Mutating an antibody Fv against an MPN domain-containing protein

The target is an MPN domain-containing protein from unclassified Theionarchaea.

Target sequence: MFLNQEQFRVILLDSKKRLIRTCIVSIGSLNAATVHPRDVYRPAITYGAASLILVHNHPSGDPTPSDQDILLAQQLYMCGSILDITVSDHAIIGTEGFVCLKEQELI

Starting Fv, with heavy (HC) and light (LC) chains each numbered sequentially: VH: QVQLVQSGAEVKKPGASVKVSCKASGYIFLIGYLHWVRQAPGQGLEWIGKIEVLEVDTHFNQKFEDRATLTVDRSTSTVYMELSSLRSEDTAVYYCAKIGSVRSHYWGQGTTVTVSS VL: DIQMTQSPSSLSASVGDRVTITCRTSGNVGKYLAWYQQKPGKAPKLLIYNANNLADAVPSRFSGSGSGTDYTLTISSLQPEDFATYYCQHTYGSPSTFGGGTKVEIK

Structure prediction before any mutation:
Amino acid sequence: MFLNQEQFRVILLDSKKRLIRTCIVSIGSLNAATVHPRDVYRPAITYGAASLILVHNHPSGDPTPSDQDILLAQQLYMCGSILDITVSDHAIIGTEGFVCLKEQELI
Amino acid sequence: QVQLVQSGAEVKKPGASVKVSCKASGYIFLIGYLHWVRQAPGQGLEWIGKIEVLEVDTHFNQKFEDRATLTVDRSTSTVYMELSSLRSEDTAVYYCAKIGSVRSHYWGQGTTVTVSS
Amino acid sequence: DIQMTQSPSSLSASVGDRVTITCRTSGNVGKYLAWYQQKPGKAPKLLIYNANNLADAVPSRFSGSGSGTDYTLTISSLQPEDFATYYCQHTYGSPSTFGGGTKVEIK
């Protein structure tokens, strides 16, 4: 697993919350310009996902979300609601911990 | 910037209902939770419940579950908290708040509800 | 449901004293714990989020610590403006609950 750059992944789940697969969506600087909703939802639709979990890392090791992280997460969360493919959570992975944006009520 | 503006003070008789509004601006109204908290005179903070607007997902303190209702009007970006079967002990300041494990919290100005015979 | 036990319920201290307030949770809240200051007639003001992070514009004499089920708020050198009631709150899931409060009176 390559962790010295930001990677954005999607975990696809079926209607019983079982793992369908994990897809890498983007590598490098993450924001709304580099993570496009279609790249998240194309595989979700293709594989028939009922829900998904979003995951990305911070190479700094600090899982604290930036304003851009929050904006991107909110955009993707709203897309999921429209498509009826629920975003169950969005995790930001650091060296010693993680932050779950849905649990923190940011999405 | 986030603003939460609540409706004005209410005076009610025992047995009546009160409906307090909280108009939100400065964030994406559909995302996250809006919380309701009250504080009776000289007492501590008491969590009533929360609502996520997008899924209309509500959670309540067990104490209020039978009397409290949270609703939303998406067209006006407003959440409503209704408390029924009012008693004198429901006299309190009622707050809406955007809170959680985050660096900035936002509280409405509070709505005083007085229940007197 | 996670219950919050805050102690002491009140205390009196002199300017310059070190004050420690504790909050014990009935279950692990994963450092999703906030501390508030409230003065009469005002809405609560956030002091500490995520157990040990100082909120914006809060003086450095305030600090938080703890993990699991045991958390503390410390005021290293009490000032006259710190006369207030202090509350802990967990923000881990639902329901979210507040501690009973600690009233700090200056001698």

Nobody has measured binding here, so every structure and outcome below is a computed prediction.

The first variant is HC E55G, and its predicted outcome is a less stable complex. HC E55 only grazes target Y77 and S81, yet with glycine the Fv cannot be placed reliably. So little contact hardly explains the loss, though glycine may loosen the CDR-H2 loop.

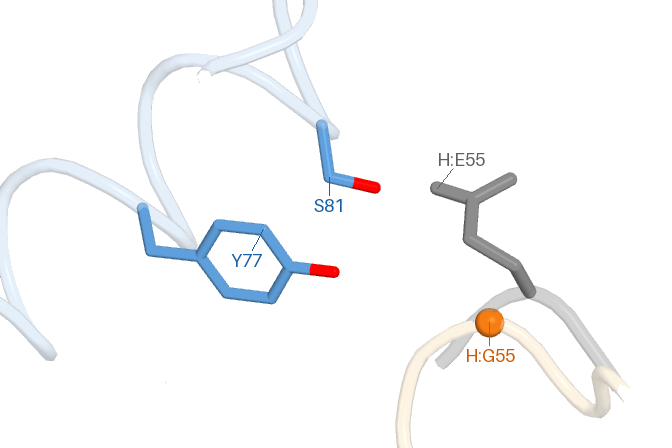
HC E55G overlaid on the earlier pose near target Y77 and S81, with the old side chain gray, the new one orange and target residues blue. These views use one predicted model apiece and draw its polar contacts as dashes; the discussion ignores those that don't recur across predictions.

Under HC G32S/Y33K, predicted affinity goes down. In the current lead, still the starting design, HC G32 brushes target E105 and I107, and HC Y33 rests against target E105. The variant has no dependable pose. Lysine might seem a natural partner for that glutamate, but it gives up the ring's flat surface, and serine may crowd a tight spot. Either could be responsible.

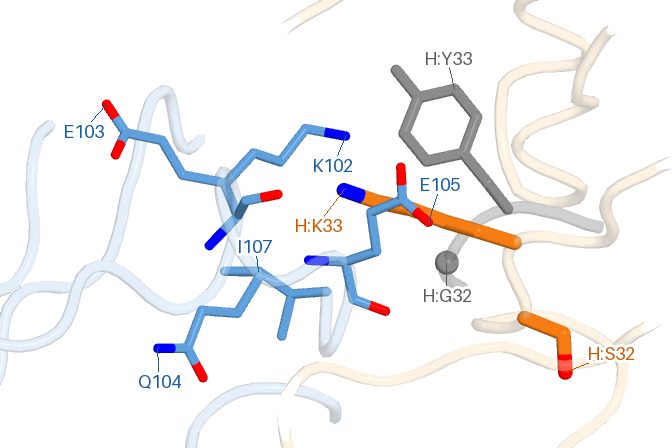
HC G32S/Y33K overlaid on the earlier pose, with target K102, E103, Q104, E105 and I107.

HC Y33V with LC Y32L may, by prediction, render the Fv a weaker binder than the current lead. These tyrosines lie against target E105 and Q104 respectively, and without them the docking becomes uncertain. Smaller aliphatic side chains are plausibly poor substitutes beside such polar residues.

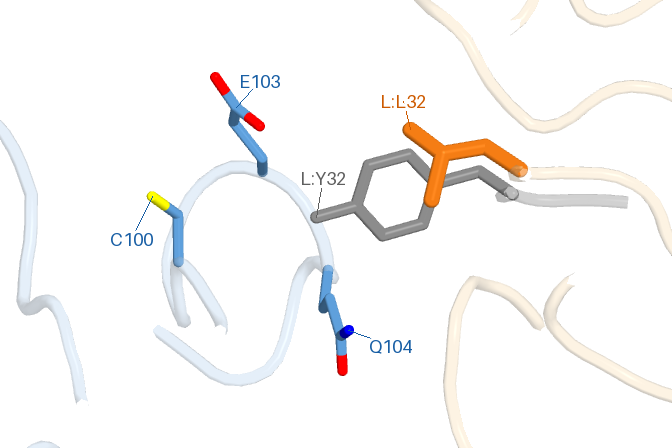
LC Y32L overlaid on the earlier pose, with target C100, E103 and Q104.

The Fv bearing HC E52Y/S101L is predicted to stick to the target worse than the current lead. HC E52 forms a salt bridge with target K102 and both hydrogen-bonds to and leans on target Y77, while HC S101 sits against target Q104. No clear binding mode emerges for the variant. Tyrosine cannot supply the negative charge, although the bulkier leucine may contribute too.

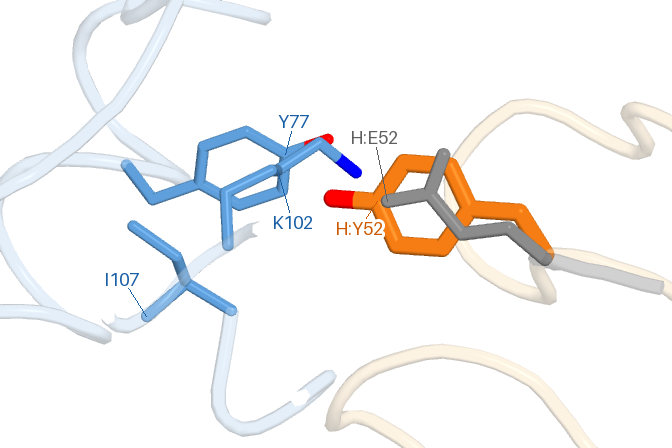
HC E52Y overlaid on the earlier pose, with target Y77, K102 and I107.

In this Fv, HC E52Y with LC Y32E reduces modelled binding. The pose is again unresolved. Both variants carrying HC E52Y lose ground, which suggests that target K102 needs its acidic partner, but neither isolates the mutation. This one also trades the ring beside target Q104 for an acid near target E103.

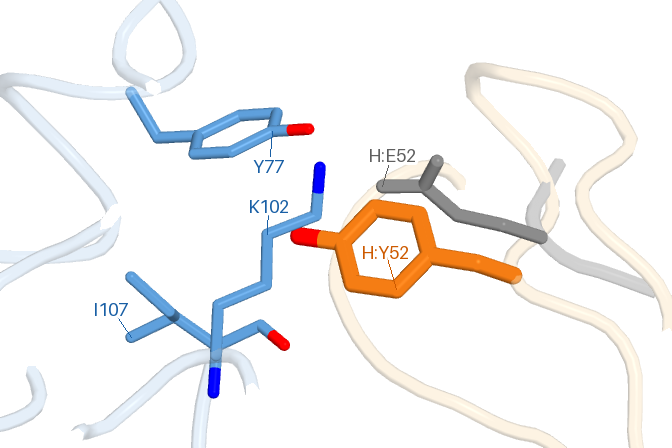
HC E52Y with target Y77, K102 and I107.

The predicted outcome of HC L54N/S101G is a more stable complex. HC L54 simply rested on target Y77 and S81, whereas asparagine hydrogen-bonds to both and still lies against the ring. HC G101 replaces the serine's packing on target Q104 with a hydrogen bond between the two backbones. Elsewhere, HC L30 settles onto target M78 and HC H35 onto target E105. Better polar pairing is a reasonable explanation, though the credit cannot be divided. This variant becomes the current lead.

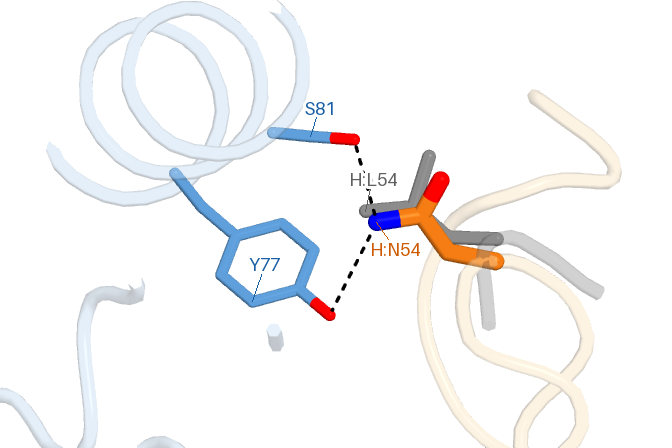
HC L54N with target Y77 and S81.

Under HC I31L, predicted affinity holds about steady. Leucine covers the same helical patch as isoleucine, made of target Q74, Y77 and M78, so this site seems to accept either branching pattern in a hydrophobe of that size. The current lead keeps isoleucine.

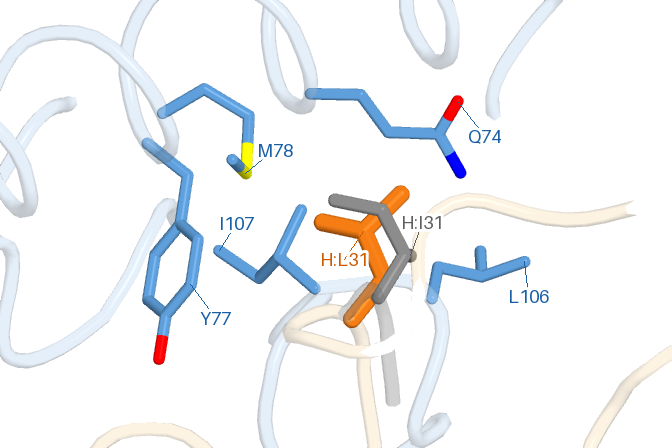
HC I31L with target Q74, Y77, M78, L106 and I107.

HC G101L with LC N50F is expected to render the Fv less potent at binding. HC L101 retains the backbone hydrogen bond to target Q104 and adds packing against that residue and target V99, while HC I31 reaches target I107. However, LC N50 was hydrogen-bonded to target Q104, and phenylalanine only skims target T64 and V99. The added hydrophobic contact apparently fails to make up for the lost bond or the extra bulk.

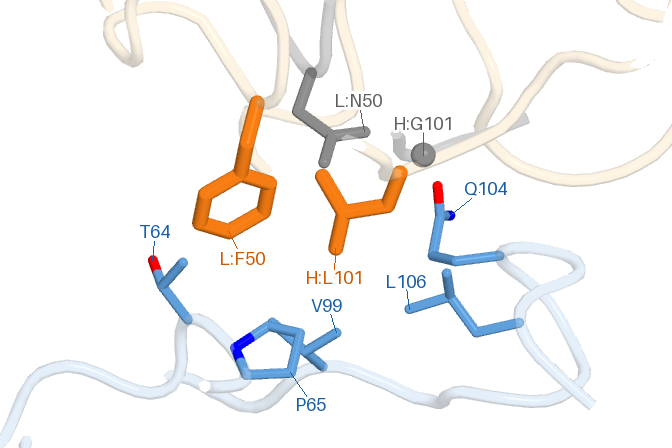
HC G101L and LC N50F with target T64, P65, V99, Q104 and L106.

The Fv bearing HC H35Y with LC N50S is predicted to stick far worse than the current lead. HC H35 lies against target E105 and hydrogen-bonds to it, and LC N50 bonds to target Q104, so neighboring anchors on the target's terminal loop region are changed together. The model finds no convincing arrangement. Tyrosine may be too long for its site and serine too short.

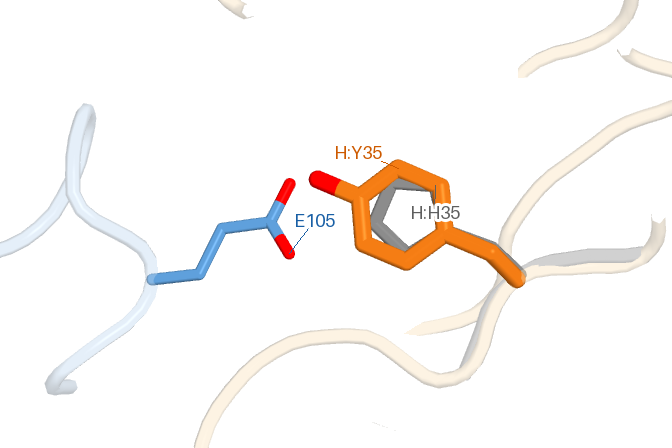
HC H35Y overlaid on the earlier pose, with target E105.

In this Fv, HC G32A/N54Y sharply reduces computed binding. Tyrosine replaces the compact amide that bonds to target Y77 and S81, and alanine adds a methyl group close to target E105 and I107. With no trustworthy pose, crowding at either site is only a guess, though both variants that add a side chain at HC 32 have fared poorly.

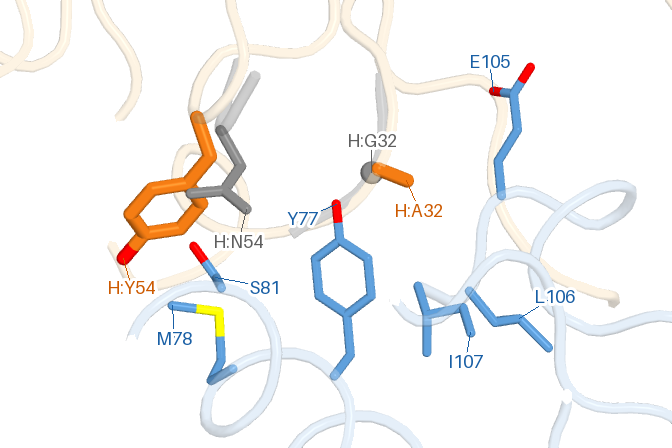
HC G32A/N54Y overlaid on the earlier pose, with target Y77, M78, S81, E105, L106 and I107.

The predicted outcome of HC I31L/N54T is a much less stable complex. The variant's position on the target is poorly defined. Since HC I31L alone was neutral on this same lead, suspicion falls on the threonine, or on the combination. Threonine is polar, but it is shorter than asparagine or the original leucine and branches next to the backbone, so it may not reach target Y77 and S81 properly.

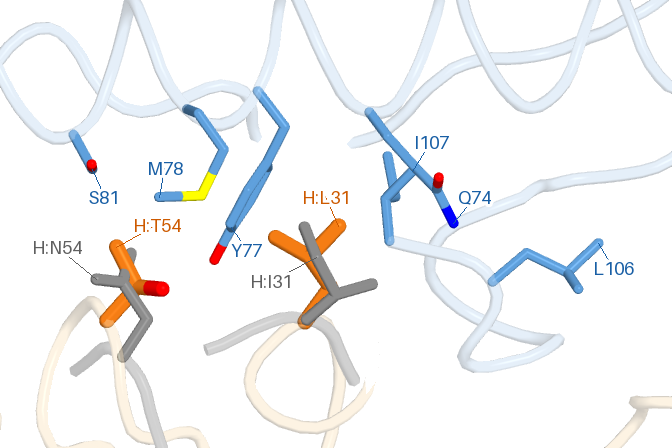
HC I31L/N54T with target Q74, Y77, M78, S81, L106 and I107.

Under HC L30I/E55D, expected affinity stays roughly level. HC L30 packed against target M78, while isoleucine makes only glancing contact there and with target Y77 and S81. HC D55 gives up the glutamate's faint contact with target Y77 and T86, and HC I31 exchanges target M78 for I107. These edge positions seem to tolerate conservative swaps. Neither mutation is kept.

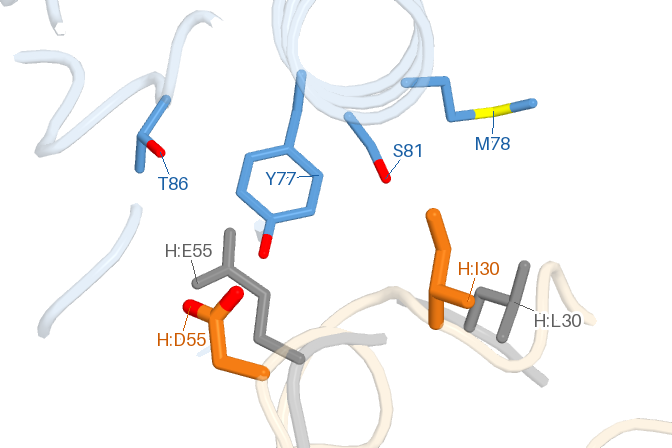
HC L30I/E55D with target Y77, M78, S81 and T86.

HC I99V is predicted to leave the Fv about as potent a binder as the current lead. Both side chains, at the base of CDR-H3, hardly meet target E105. HC I31 picks up target I107, with no evident benefit, and the lead is unchanged.

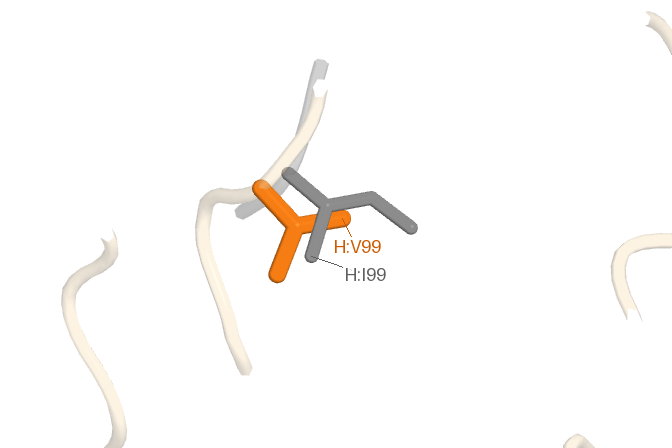
HC I99V, with no target residue close enough to be drawn.

The Fv bearing HC I99L is predicted to stick better than the current lead. Leucine is just as marginal a contact for target E105, and the packing that HC I31 gains on target I107 also appeared with valine, so the contacts do not explain the improvement. Perhaps leucine, which unlike isoleucine and valine is not beta-branched, supports the loop better. This variant becomes the current lead.

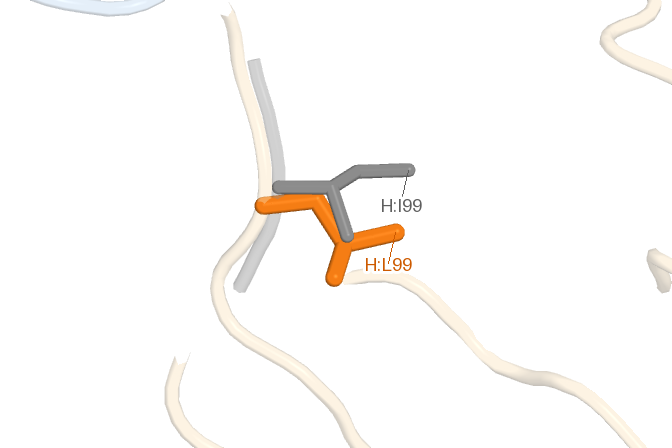
HC I99L, with no target residue near enough to show.

In this Fv, HC I31T with LC N50S greatly reduces predicted binding. HC I31 covered target Q74, M78 and I107, whereas threonine meets target Y77 and I107. HC I28 also comes off target M78, and LC S50 loses the hydrogen bond to target Q104 with nothing lasting in its place. Both the uncovered methionine and the missing bond are plausible causes. LC N50 has been replaced only in losing variants, though never alone.

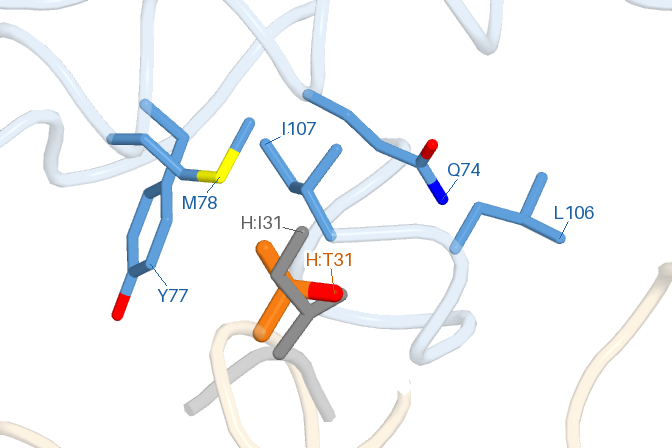
HC I31T with target Q74, Y77, M78, L106 and I107.

The modelled outcome of HC I28K/G100L is a destabilized complex. HC I28 lay against target M78, but lysine merely brushes target Q74, and HC L30 loses the methionine as well. HC L100 presses on target E105, where glycine had only light contact with target Q104 and E105. The cost could come from exposing the hydrophobic patch or from putting a greasy side chain against an acid.

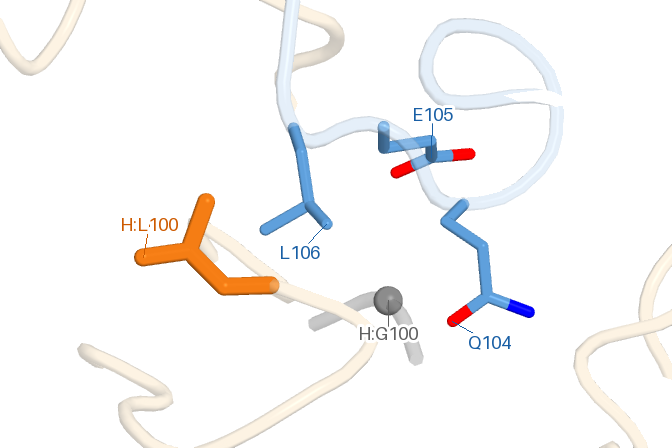
HC G100L with target Q104, E105 and L106.

Under HC V102E/R103K, predicted affinity is essentially unchanged. Glutamate lies against target L106 as valine did, presumably using its methylene groups, and lysine preserves the arginine's salt bridge to target D67. With both roles still filled and nothing gained, the current lead stays.

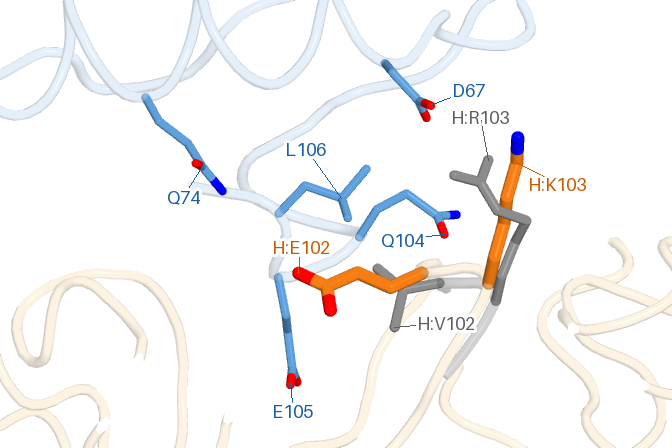
HC V102E/R103K with target D67, Q74, Q104, E105 and L106.

HC I28N/E52D is predicted to render the Fv far more potent at binding than the current lead. HC N28 retains only a trace of the isoleucine's contact with target M78. HC D52 keeps the salt bridge to target K102 but drops the hydrogen bond to target Y77, and HC Y33 now packs against target K102. The shorter acid may let that lysine sit closer to the tyrosine, but the contacts only partly account for so large a gain, and neither mutation was tried alone. Both are carried forward.

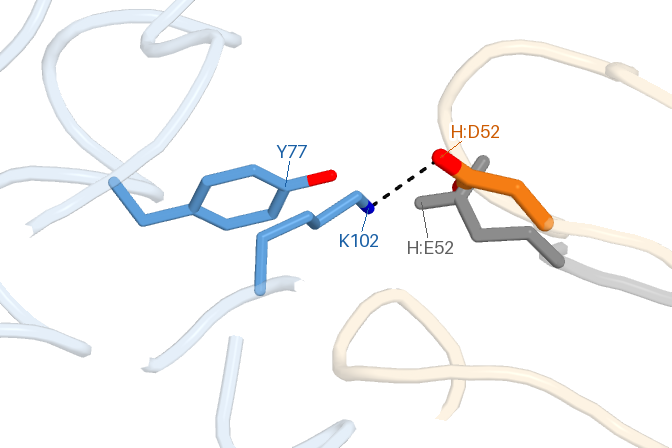
HC E52D with target Y77 and K102.

The best design overall carries HC I28N/E52D/L54N/I99L/S101G and an unchanged LC. It has a confidently modelled interface and is predicted to bind far better than the starting Fv.

Final sequence: VH: QVQLVQSGAEVKKPGASVKVSCKASGYNFLIGYLHWVRQAPGQGLEWIGKIDVNEVDTHFNQKFEDRATLTVDRSTSTVYMELSSLRSEDTAVYYCAKLGGVRSHYWGQGTTVTVSS VL: DIQMTQSPSSLSASVGDRVTITCRTSGNVGKYLAWYQQKPGKAPKLLIYNANNLADAVPSRFSGSGSGTDYTLTISSLQPEDFATYYCQHTYGSPSTFGGGTKVEIK

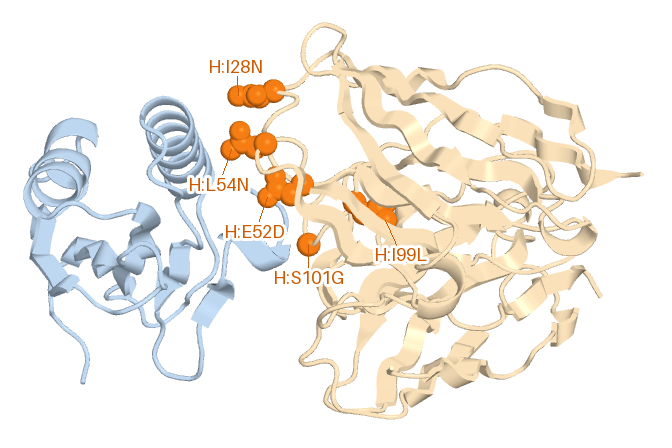
The whole final complex, with the target pale blue, the Fv pale orange and side chains that differ from the start as orange spheres.

The predictions favor a binder that meets the target's C-terminal stretch with well-matched polar groups. Target K102 pairs with an acid at HC 52, aspartate in the best design. Target E105 takes a salt bridge from HC K50 and a hydrogen bond from HC H35, while the ring of HC Y33 lies against both target residues. Target Q104 bonds to LC N50 and the backbone of HC G101, target E103 to LC Y32, and target I107 to the backbone of HC G32.

On the neighboring helix, the predictions favor hydrophobic cover for target M78 from HC L30 and isoleucine or leucine at HC 31, with asparagine at HC 54 bonding to target Y77 and S81. HC 28 need not be hydrophobic. Target D67 accepts arginine or lysine at HC 103, target L106 accepts valine or glutamate at HC 102, and leucine is preferred at HC 99 despite its minimal contact.

The modelled results argue against tyrosine at HC 35, 52 or 54, threonine at HC 31 or 54, glycine at HC 55, added bulk at HC 32, 100 or 101, and replacing HC Y33, LC Y32 or LC N50. Most of these warnings come from paired mutations, so they are less certain for any one position.